# Antibody replacements against a DUF4926 domain-containing protein

The target is a DUF4926 domain-containing protein from Sphingobacteriia: MDELVDKVVMVHPNLTQDPANRQGQTGSITNVVHENDEVFVRFDDNNIGLYSSDALFLLKPASLILESLRSAIYGIDYLDSKDIVGILDVYALQASGQIKEALKLAIRNETVRIASIVFVDDWIDRGYTDEQDRGQSPNIGR

The starting antibody Fv, numbered sequentially along each chain, is: VH: EVQLLESGGGLVQPGGSLRLSCAASGFPIEDFNGNWVRQAPGKGLEWVSSIKKRTGKTYYADSVKGRFTISRDNSKNTLYLQMNSLRAEDTAVYYCAGKIKFQVRPVWGQGTTVTVSS VL: DIQMTQSPSSLSASVGDRVTITCRSSQRILLALNWYQQKPGKAPKLLIFVASNLNSGVPSRFRGSGSETDFTLTISGLQPEDSATYYCQQSYSLPFTFGGGTKVEIK

Computed backbone of the complex, before any changes:
Amino acid sequence: MDELVDKVVMVHPNLTQDPANRQGQTGSITNVVHENDEVFVRFDDNNIGLYSSDALFLLKPASLILESLRSAIYGIDYLDSKDIVGILDVYALQASGQIKEALKLAIRNETVRIASIVFVDDWIDRGYTDEQDRGQSPNIGR
Amino acid sequence: EVQLLESGGGLVQPGGSLRLSCAASGFPIEDFNGNWVRQAPGKGLEWVSSIKKRTGKTYYADSVKGRFTISRDNSKNTLYLQMNSLRAEDTAVYYCAGKIKFQVRPVWGQGTTVTVSS
Amino acid sequence: DIQMTQSPSSLSASVGDRVTITCRSSQRILLALNWYQQKPGKAPKLLIFVASNLNSGVPSRFRGSGSETDFTLTISGLQPEDSATYYCQQSYSLPFTFGGGTKVEIK
């Protein structure tokens, strides 16, 4: 069973070629074929689209979202109050299991996007794991 | 505006070597899931080798493992197929084909002919 | 390896006919199937990708359908320029494999 199966993703809103015409919509991964970089996504109407992994976003592990806030609190990065509230809202939605809502909120603001979402191909290549959720540094290697 | 142009085909003796090139335009080669596909005279199409975008992980058909090497040069925006220990059955038109970043529609070149004959 | 069984191997039909070519995979490939047209001495031309999506510049008389293991290419209103060999190809897993081809001839 691939770890990505059942994860909620959003289709890149700016795709110029999407045969399923789902730009900006959320769905759940049903299958991944790593050898051919194919990700199958089921949408709310039960239709399935096929995407390359770089065409899809998912939420970062909660621990990495929280690190963005800690950096701002300690003055390492400047985030204005709107950005801080946005990141907290995404984190809270994720914690309550409202993953689709968190993704929709995260794309509204560039700073919130950078703090909270990642491309599926980066997830695959960088190796985000359950250990990330326990405060460990991400596995960057492959 | 996306184009793939193969070159480097020719006549070569059995046991010889040849390097095919596939020059890409309209996109960076590092964003390309690249493939070589061949077609022997009067026969169907056969996948030969693949290279995955970004990581550069390579894959080979059993018929060419150990003899052929797929590679890319990002500075020249070109995909390569190094063919060693060539056999008569490697005689074919060789096509460069694959999928670009964000896309699931494959693109194809026009082919280059390799003839392995004494 | 995923075997692609294509039928018929050849057919002969008249201009205006509806032609059906089938492709069956030895295992589930979901939607990862492409259709190609090839004329003698020419490179393969992509007709259909992801089972049913018509490639740019391909006439609307071509239609792809199916999923999982059973796929169909339909030509509605056959034209003289459709005389060619047609191949299905699975892009689900390595090695990528092609059907044996269907040669379409005009009576």

All structures and binding effects here are model predictions, and experiments might show something different.

## Light-chain F49->D and S93->R

Q: What happens with light-chain F49->D in the framework and S93->R in CDR-L3?

A: Predicted affinity falls sharply, and the model cannot place the antibody reliably. Light-chain F49 rests against target P19, while S93 only grazes target E35. Aspartate is a poor partner for a proline ring, but either replacement could be responsible. The start remains the reference.

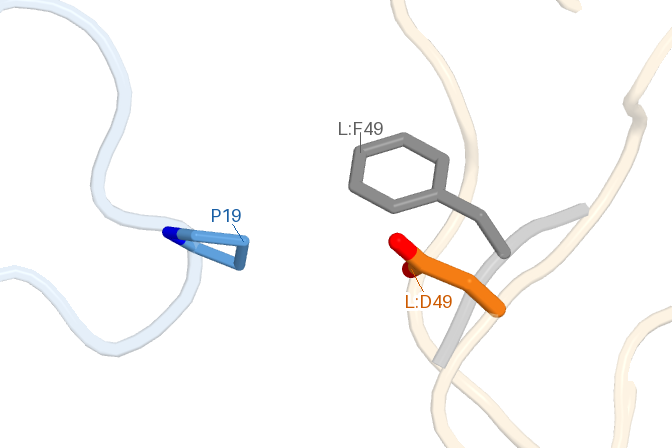
Light-chain F49->D near target P19, overlaid on the earlier pose, with the old side chain gray, the new one orange and target residues blue. Each close-up shows one of several predicted models, with close polar atoms joined by dashes; a bond that most other predictions lack is treated as absent in the text.

## Heavy-chain K101->Y and light-chain L30->I

Q: How do heavy-chain K101->Y in CDR-H3 and light-chain L30->I in CDR-L1 fare?

A: The design ranks higher and becomes the reference. Both positions keep their target partners: D54 for the tyrosine, N31 and F40 for the isoleucine. Heavy-chain F102 gains contact with target H12, and light-chain Y92 a backbone hydrogen bond to target N36, while heavy-chain Q103 loosens from target Q17. The fit may improve indirectly, through either replacement.

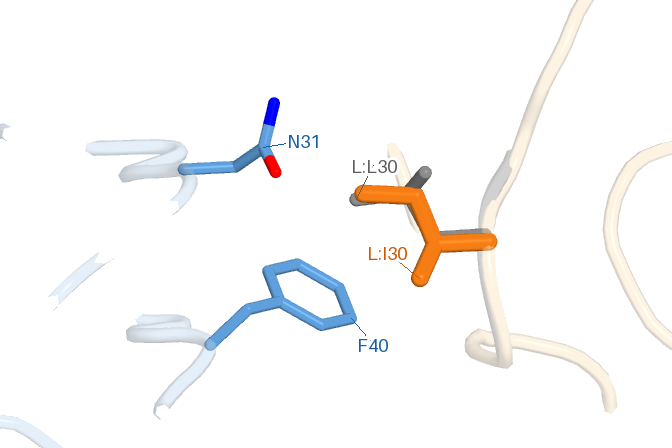
Light-chain L30->I beside target N31 and F40.

## Light-chain L94->R

Q: What does light-chain L94->R do in CDR-L3?

A: The predicted effect is strongly negative, with no dependable binding arrangement, so the reference stands. Light-chain L94 lies against target E35 and hydrogen-bonds to it through the backbone. Arginine offers a complementary charge, but the site may need leucine's compact, nonpolar shape instead.

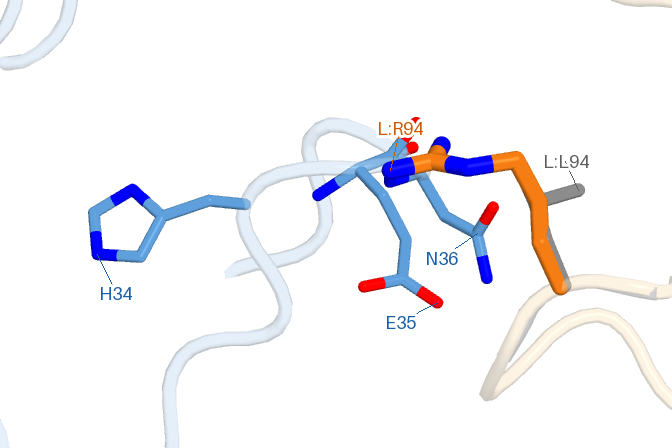
Light-chain L94->R overlaid on the earlier pose, with target H34, E35 and N36.

## Heavy-chain V104->I and light-chain F96->R

Q: What follows from heavy-chain V104->I in CDR-H3 with light-chain F96->R in CDR-L3?

A: The design ranks far lower, its placement is uncertain, and both replacements are dropped. Heavy-chain V104 sits against target L50 and Y51, and light-chain F96 against target N36. Exchanging an aromatic ring for a charge is the more drastic change, though isoleucine's extra carbon could also crowd the interface.

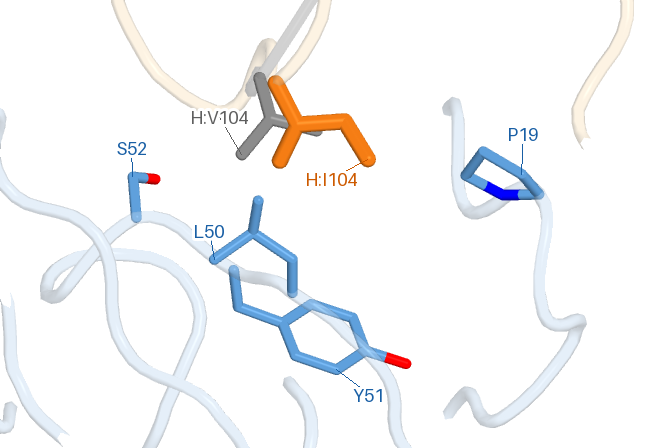
Heavy-chain V104->I with target P19, L50, Y51 and S52.

## Heavy-chain R105->K and light-chain I30->A

Q: How does the reference respond to heavy-chain R105->K in CDR-H3 and light-chain I30->A?

A: Predicted affinity falls steeply, no clear complex emerges, and neither is kept. Heavy-chain R105 only brushes target Q17, and lysine preserves its charge. Alanine removes most of the side chain covering target N31 and F40, making it the likelier cause.

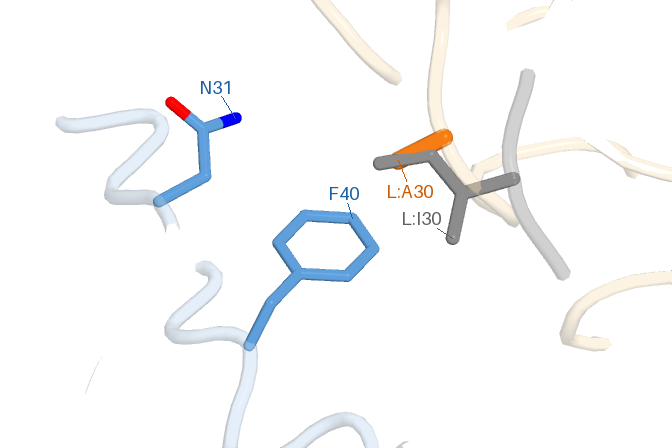
Light-chain I30->A beside target N31 and F40.

## Heavy-chain F102->M, light-chain I30->L and Y92->N

Q: What comes of heavy-chain F102->M in CDR-H3, together with light-chain I30->L and Y92->N?

A: The design ranks much lower, without a trustworthy pose, and is set aside. Heavy-chain F102 contacts target H12, L15, D54 and A55. Light-chain Y92 covers target V33 and F40, a nonpolar patch that small, polar asparagine would cover poorly. Light-chain L30 is tolerated in the start, so suspicion falls mainly on the other two.

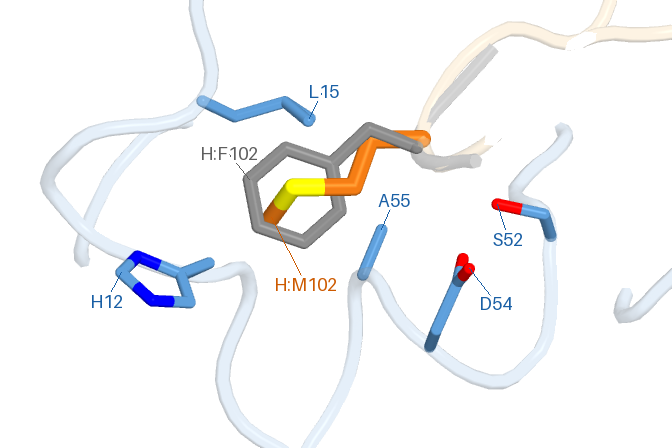
Heavy-chain F102->M with target H12, L15, S52, D54 and A55.

## Heavy-chain Q103->E

Q: What is the effect of heavy-chain Q103->E in CDR-H3?

A: Predicted affinity is essentially unchanged, and the reference stays. Both side chains only skim target Q17 and S52, which may explain why the added charge matters little. Heavy-chain F102 loses contact with target H12 at no evident cost.

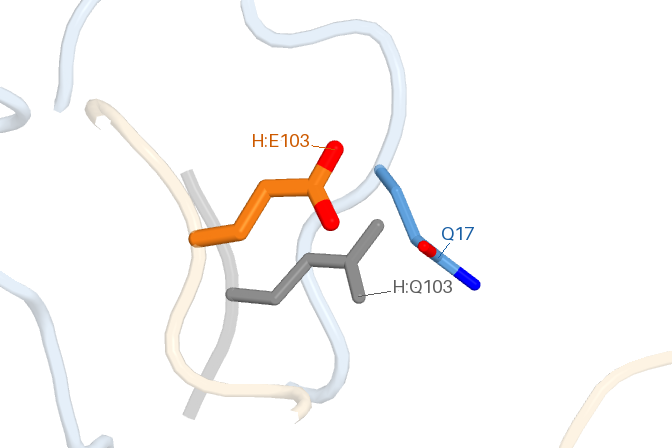
Heavy-chain Q103->E near target Q17.

## Heavy-chain K53->R and R54->G

Q: Where do heavy-chain K53->R and R54->G, both in CDR-H2, leave the design?

A: It ranks far lower, with no settled position on the target, and is discarded. Heavy-chain K53 forms salt bridges with target D37, D54 and D121, and heavy-chain R54 with target D122. Glycine removes a charge and loosens the backbone, while arginine may fit the acidic cluster less well than lysine. Their effects cannot be separated.

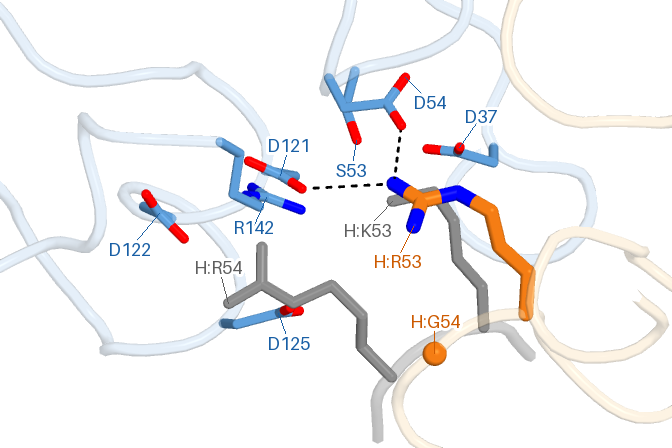
Heavy-chain K53->R and R54->G with target D37, D54, D121, D122 and D125.

## Heavy-chain Y101->N, light-chain I30->P and S93->F

Q: What results from heavy-chain Y101->N combined with light-chain I30->P and S93->F?

A: The predicted effect is severely negative, the docking is unresolved, and the reference holds. Asparagine offers less surface to target D54. Proline could distort the loop facing target N31 and F40, and phenylalanine adds bulk where serine just reaches target V33, E35 and N36. Any of these could contribute.

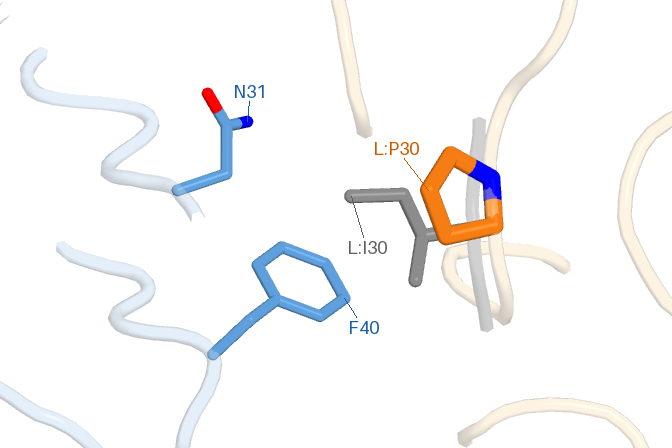
Light-chain I30->P beside target N31 and F40.

## Light-chain A32->V

Q: How does light-chain A32->V in CDR-L1 affect the prediction?

A: Predicted affinity falls a long way, the model finds no convincing complex, and alanine stays. Light-chain A32 makes only glancing contact with target E38 and F40. That may reflect a tight space, with little room for valine's branch.

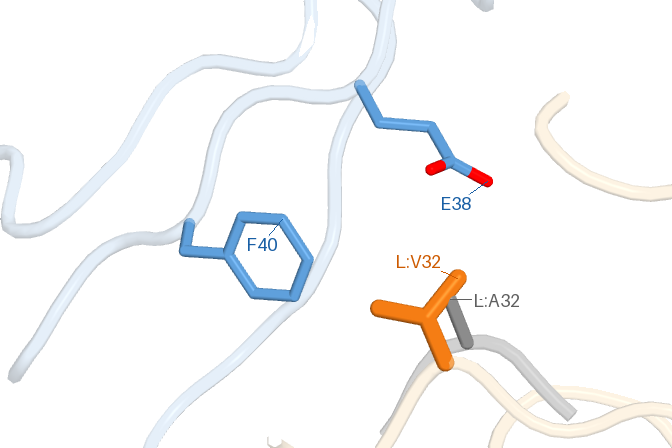
Light-chain A32->V beside target E38 and F40.

## Heavy-chain F102->M

Q: What does heavy-chain F102->M do on its own?

A: Predicted affinity rises, giving a new reference. Methionine keeps the contacts with target H12, L15 and D54, gives up A55, and adds a backbone hydrogen bond to target S52. Heavy-chain Q103 settles against target Q17, to which heavy-chain V104 and R105 gain backbone hydrogen bonds. The flexible side chain may let CDR-H3 seat better. This also points to light-chain Y92->N as the likely problem in the earlier design containing both.

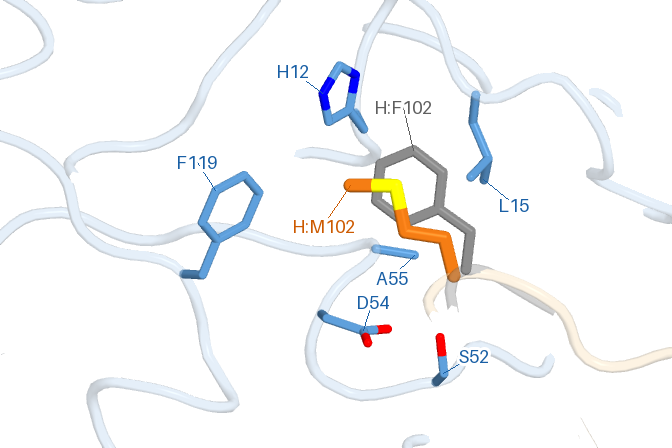
Heavy-chain F102->M with target H12, L15, S52, D54, A55 and F119.

## Heavy-chain R54->K, Y101->K and Q103->E

Q: What happens when heavy-chain R54->K, Y101->K and Q103->E come together?

A: The design ranks higher, and all three enter the reference. Heavy-chain R54 has only marginal contact with target D121 and D125, whereas lysine forms salt bridges with both and with D122, despite nearby target R142. Heavy-chain K101 is looser against target D54 than tyrosine, and E103 keeps the contact with target Q17. The salt bridges are a plausible explanation, though R54->K is not isolated and arginine makes them too in the start.

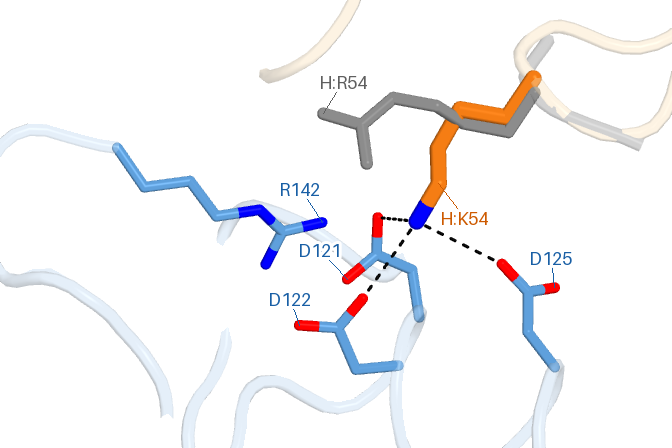
Heavy-chain R54->K with target D121, D122, D125 and R142.

## Light-chain L31->D

Q: How does light-chain L31->D in CDR-L1 fare?

A: The predicted effect is large and negative, so leucine stays. Light-chain L31 nestles against target I48, while aspartate only grazes target F40, I48 and L50. The backbone hydrogen bonds from heavy-chain V104 and R105 to target Q17 also disappear. A charge probably suits this hydrophobic patch poorly.

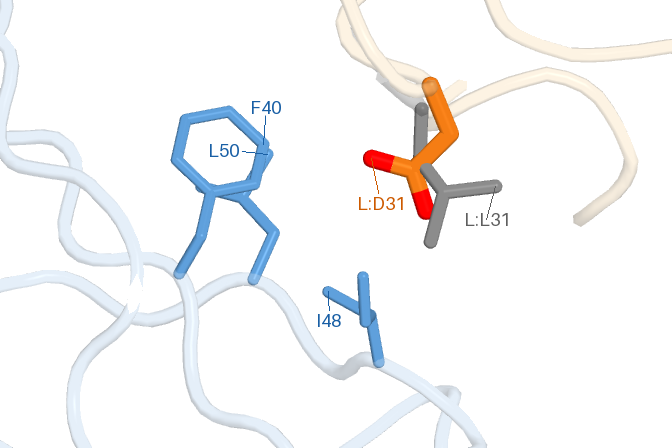
Light-chain L31->D with target F40, I48 and L50.

## Heavy-chain N33->Q and K53->R, light-chain A32->V

Q: What follows from heavy-chain N33->Q in CDR-H1 and K53->R, plus light-chain A32->V?

A: The design ranks far lower and is not kept. Glutamine only brushes target N36 and D37. Arginine retains salt bridges to target D54 and D121 but loses D37. Valine presses against target E38 and F40, yet closer contact need not help: it is strongly unfavorable alone in an earlier design and may be so here.

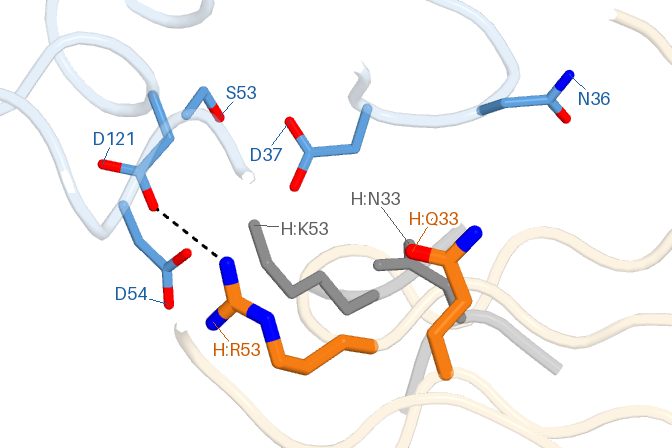
Heavy-chain K53->R and N33->Q with target N36, D37, S53, D54 and D121.

## Heavy-chain K54->R, M102->F and E103->Q

Q: What do heavy-chain K54->R, M102->F and E103->Q do together?

A: Predicted affinity falls, and the reference is retained. Arginine bridges to target D121 and D122 but not D125. Phenylalanine adds contact with target L15 and A55, glutamine stays against target Q17, and heavy-chain N33 gains a hydrogen bond to target D37. The added contacts do not explain the decline, but it fits the lost salt bridge and the earlier preference for methionine.

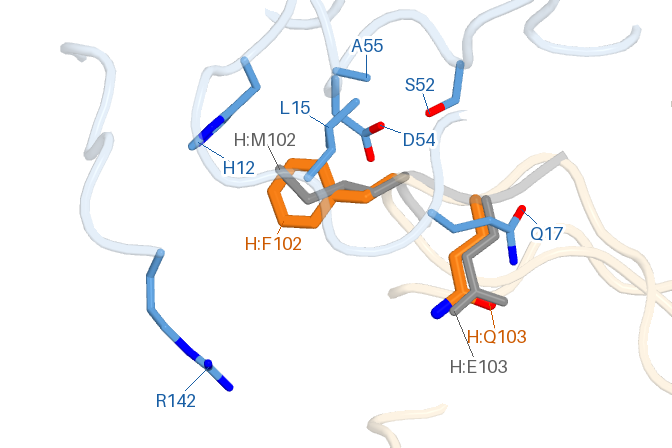
Heavy-chain M102->F and E103->Q with target H12, L15, Q17, S52, D54 and A55.

## What this target wants from a binder

The best design carries heavy-chain R54->K, F102->M and Q103->E with light-chain L30->I. It ranks far higher than the start, with moderate confidence in its predicted interface.

Its sequence is: VH: EVQLLESGGGLVQPGGSLRLSCAASGFPIEDFNGNWVRQAPGKGLEWVSSIKKKTGKTYYADSVKGRFTISRDNSKNTLYLQMNSLRAEDTAVYYCAGKIKMEVRPVWGQGTTVTVSS VL: DIQMTQSPSSLSASVGDRVTITCRSSQRIILALNWYQQKPGKAPKLLIFVASNLNSGVPSRFRGSGSETDFTLTISGLQPEDSATYYCQQSYSLPFTFGGGTKVEIK

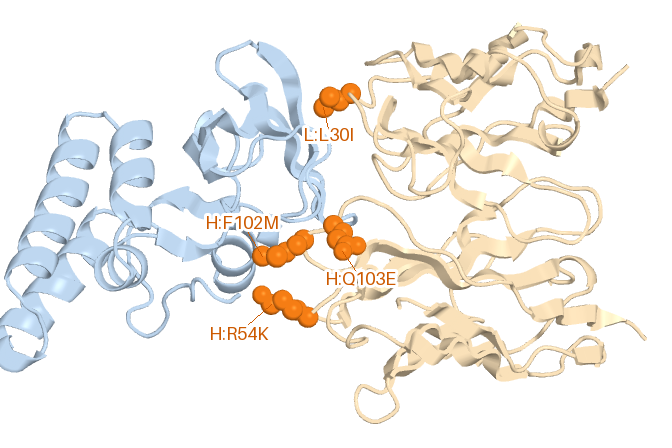
The final complex, with the target pale blue, the binder pale orange and side chains that differ from the start as orange spheres.

The predictions favor positive charge facing the target's acidic residues: heavy-chain K53 and K54 against target D37, D54, D121, D122 and D125, and heavy-chain K99 against target E38. They prefer flexible methionine at heavy-chain 102, beside target H12 and D54, with heavy-chain V104 against target P19, L50 and Y51. Heavy-chain 103 accepts glutamine or glutamate.

On the light chain, they favor nonpolar or aromatic side chains: I30, L31 and Y92 over target V33, F40 and I48, F49 on target P19, and L94 and F96 against target E35 and N36.

Single replacements argue against aspartate at light-chain 31, valine at 32 and arginine at 94. Combined replacements suggest, less firmly, avoiding alanine or proline at light-chain 30, the loss of rings at light-chain 49, 92 and 96, and arginine at heavy-chain 53 or glycine at 54.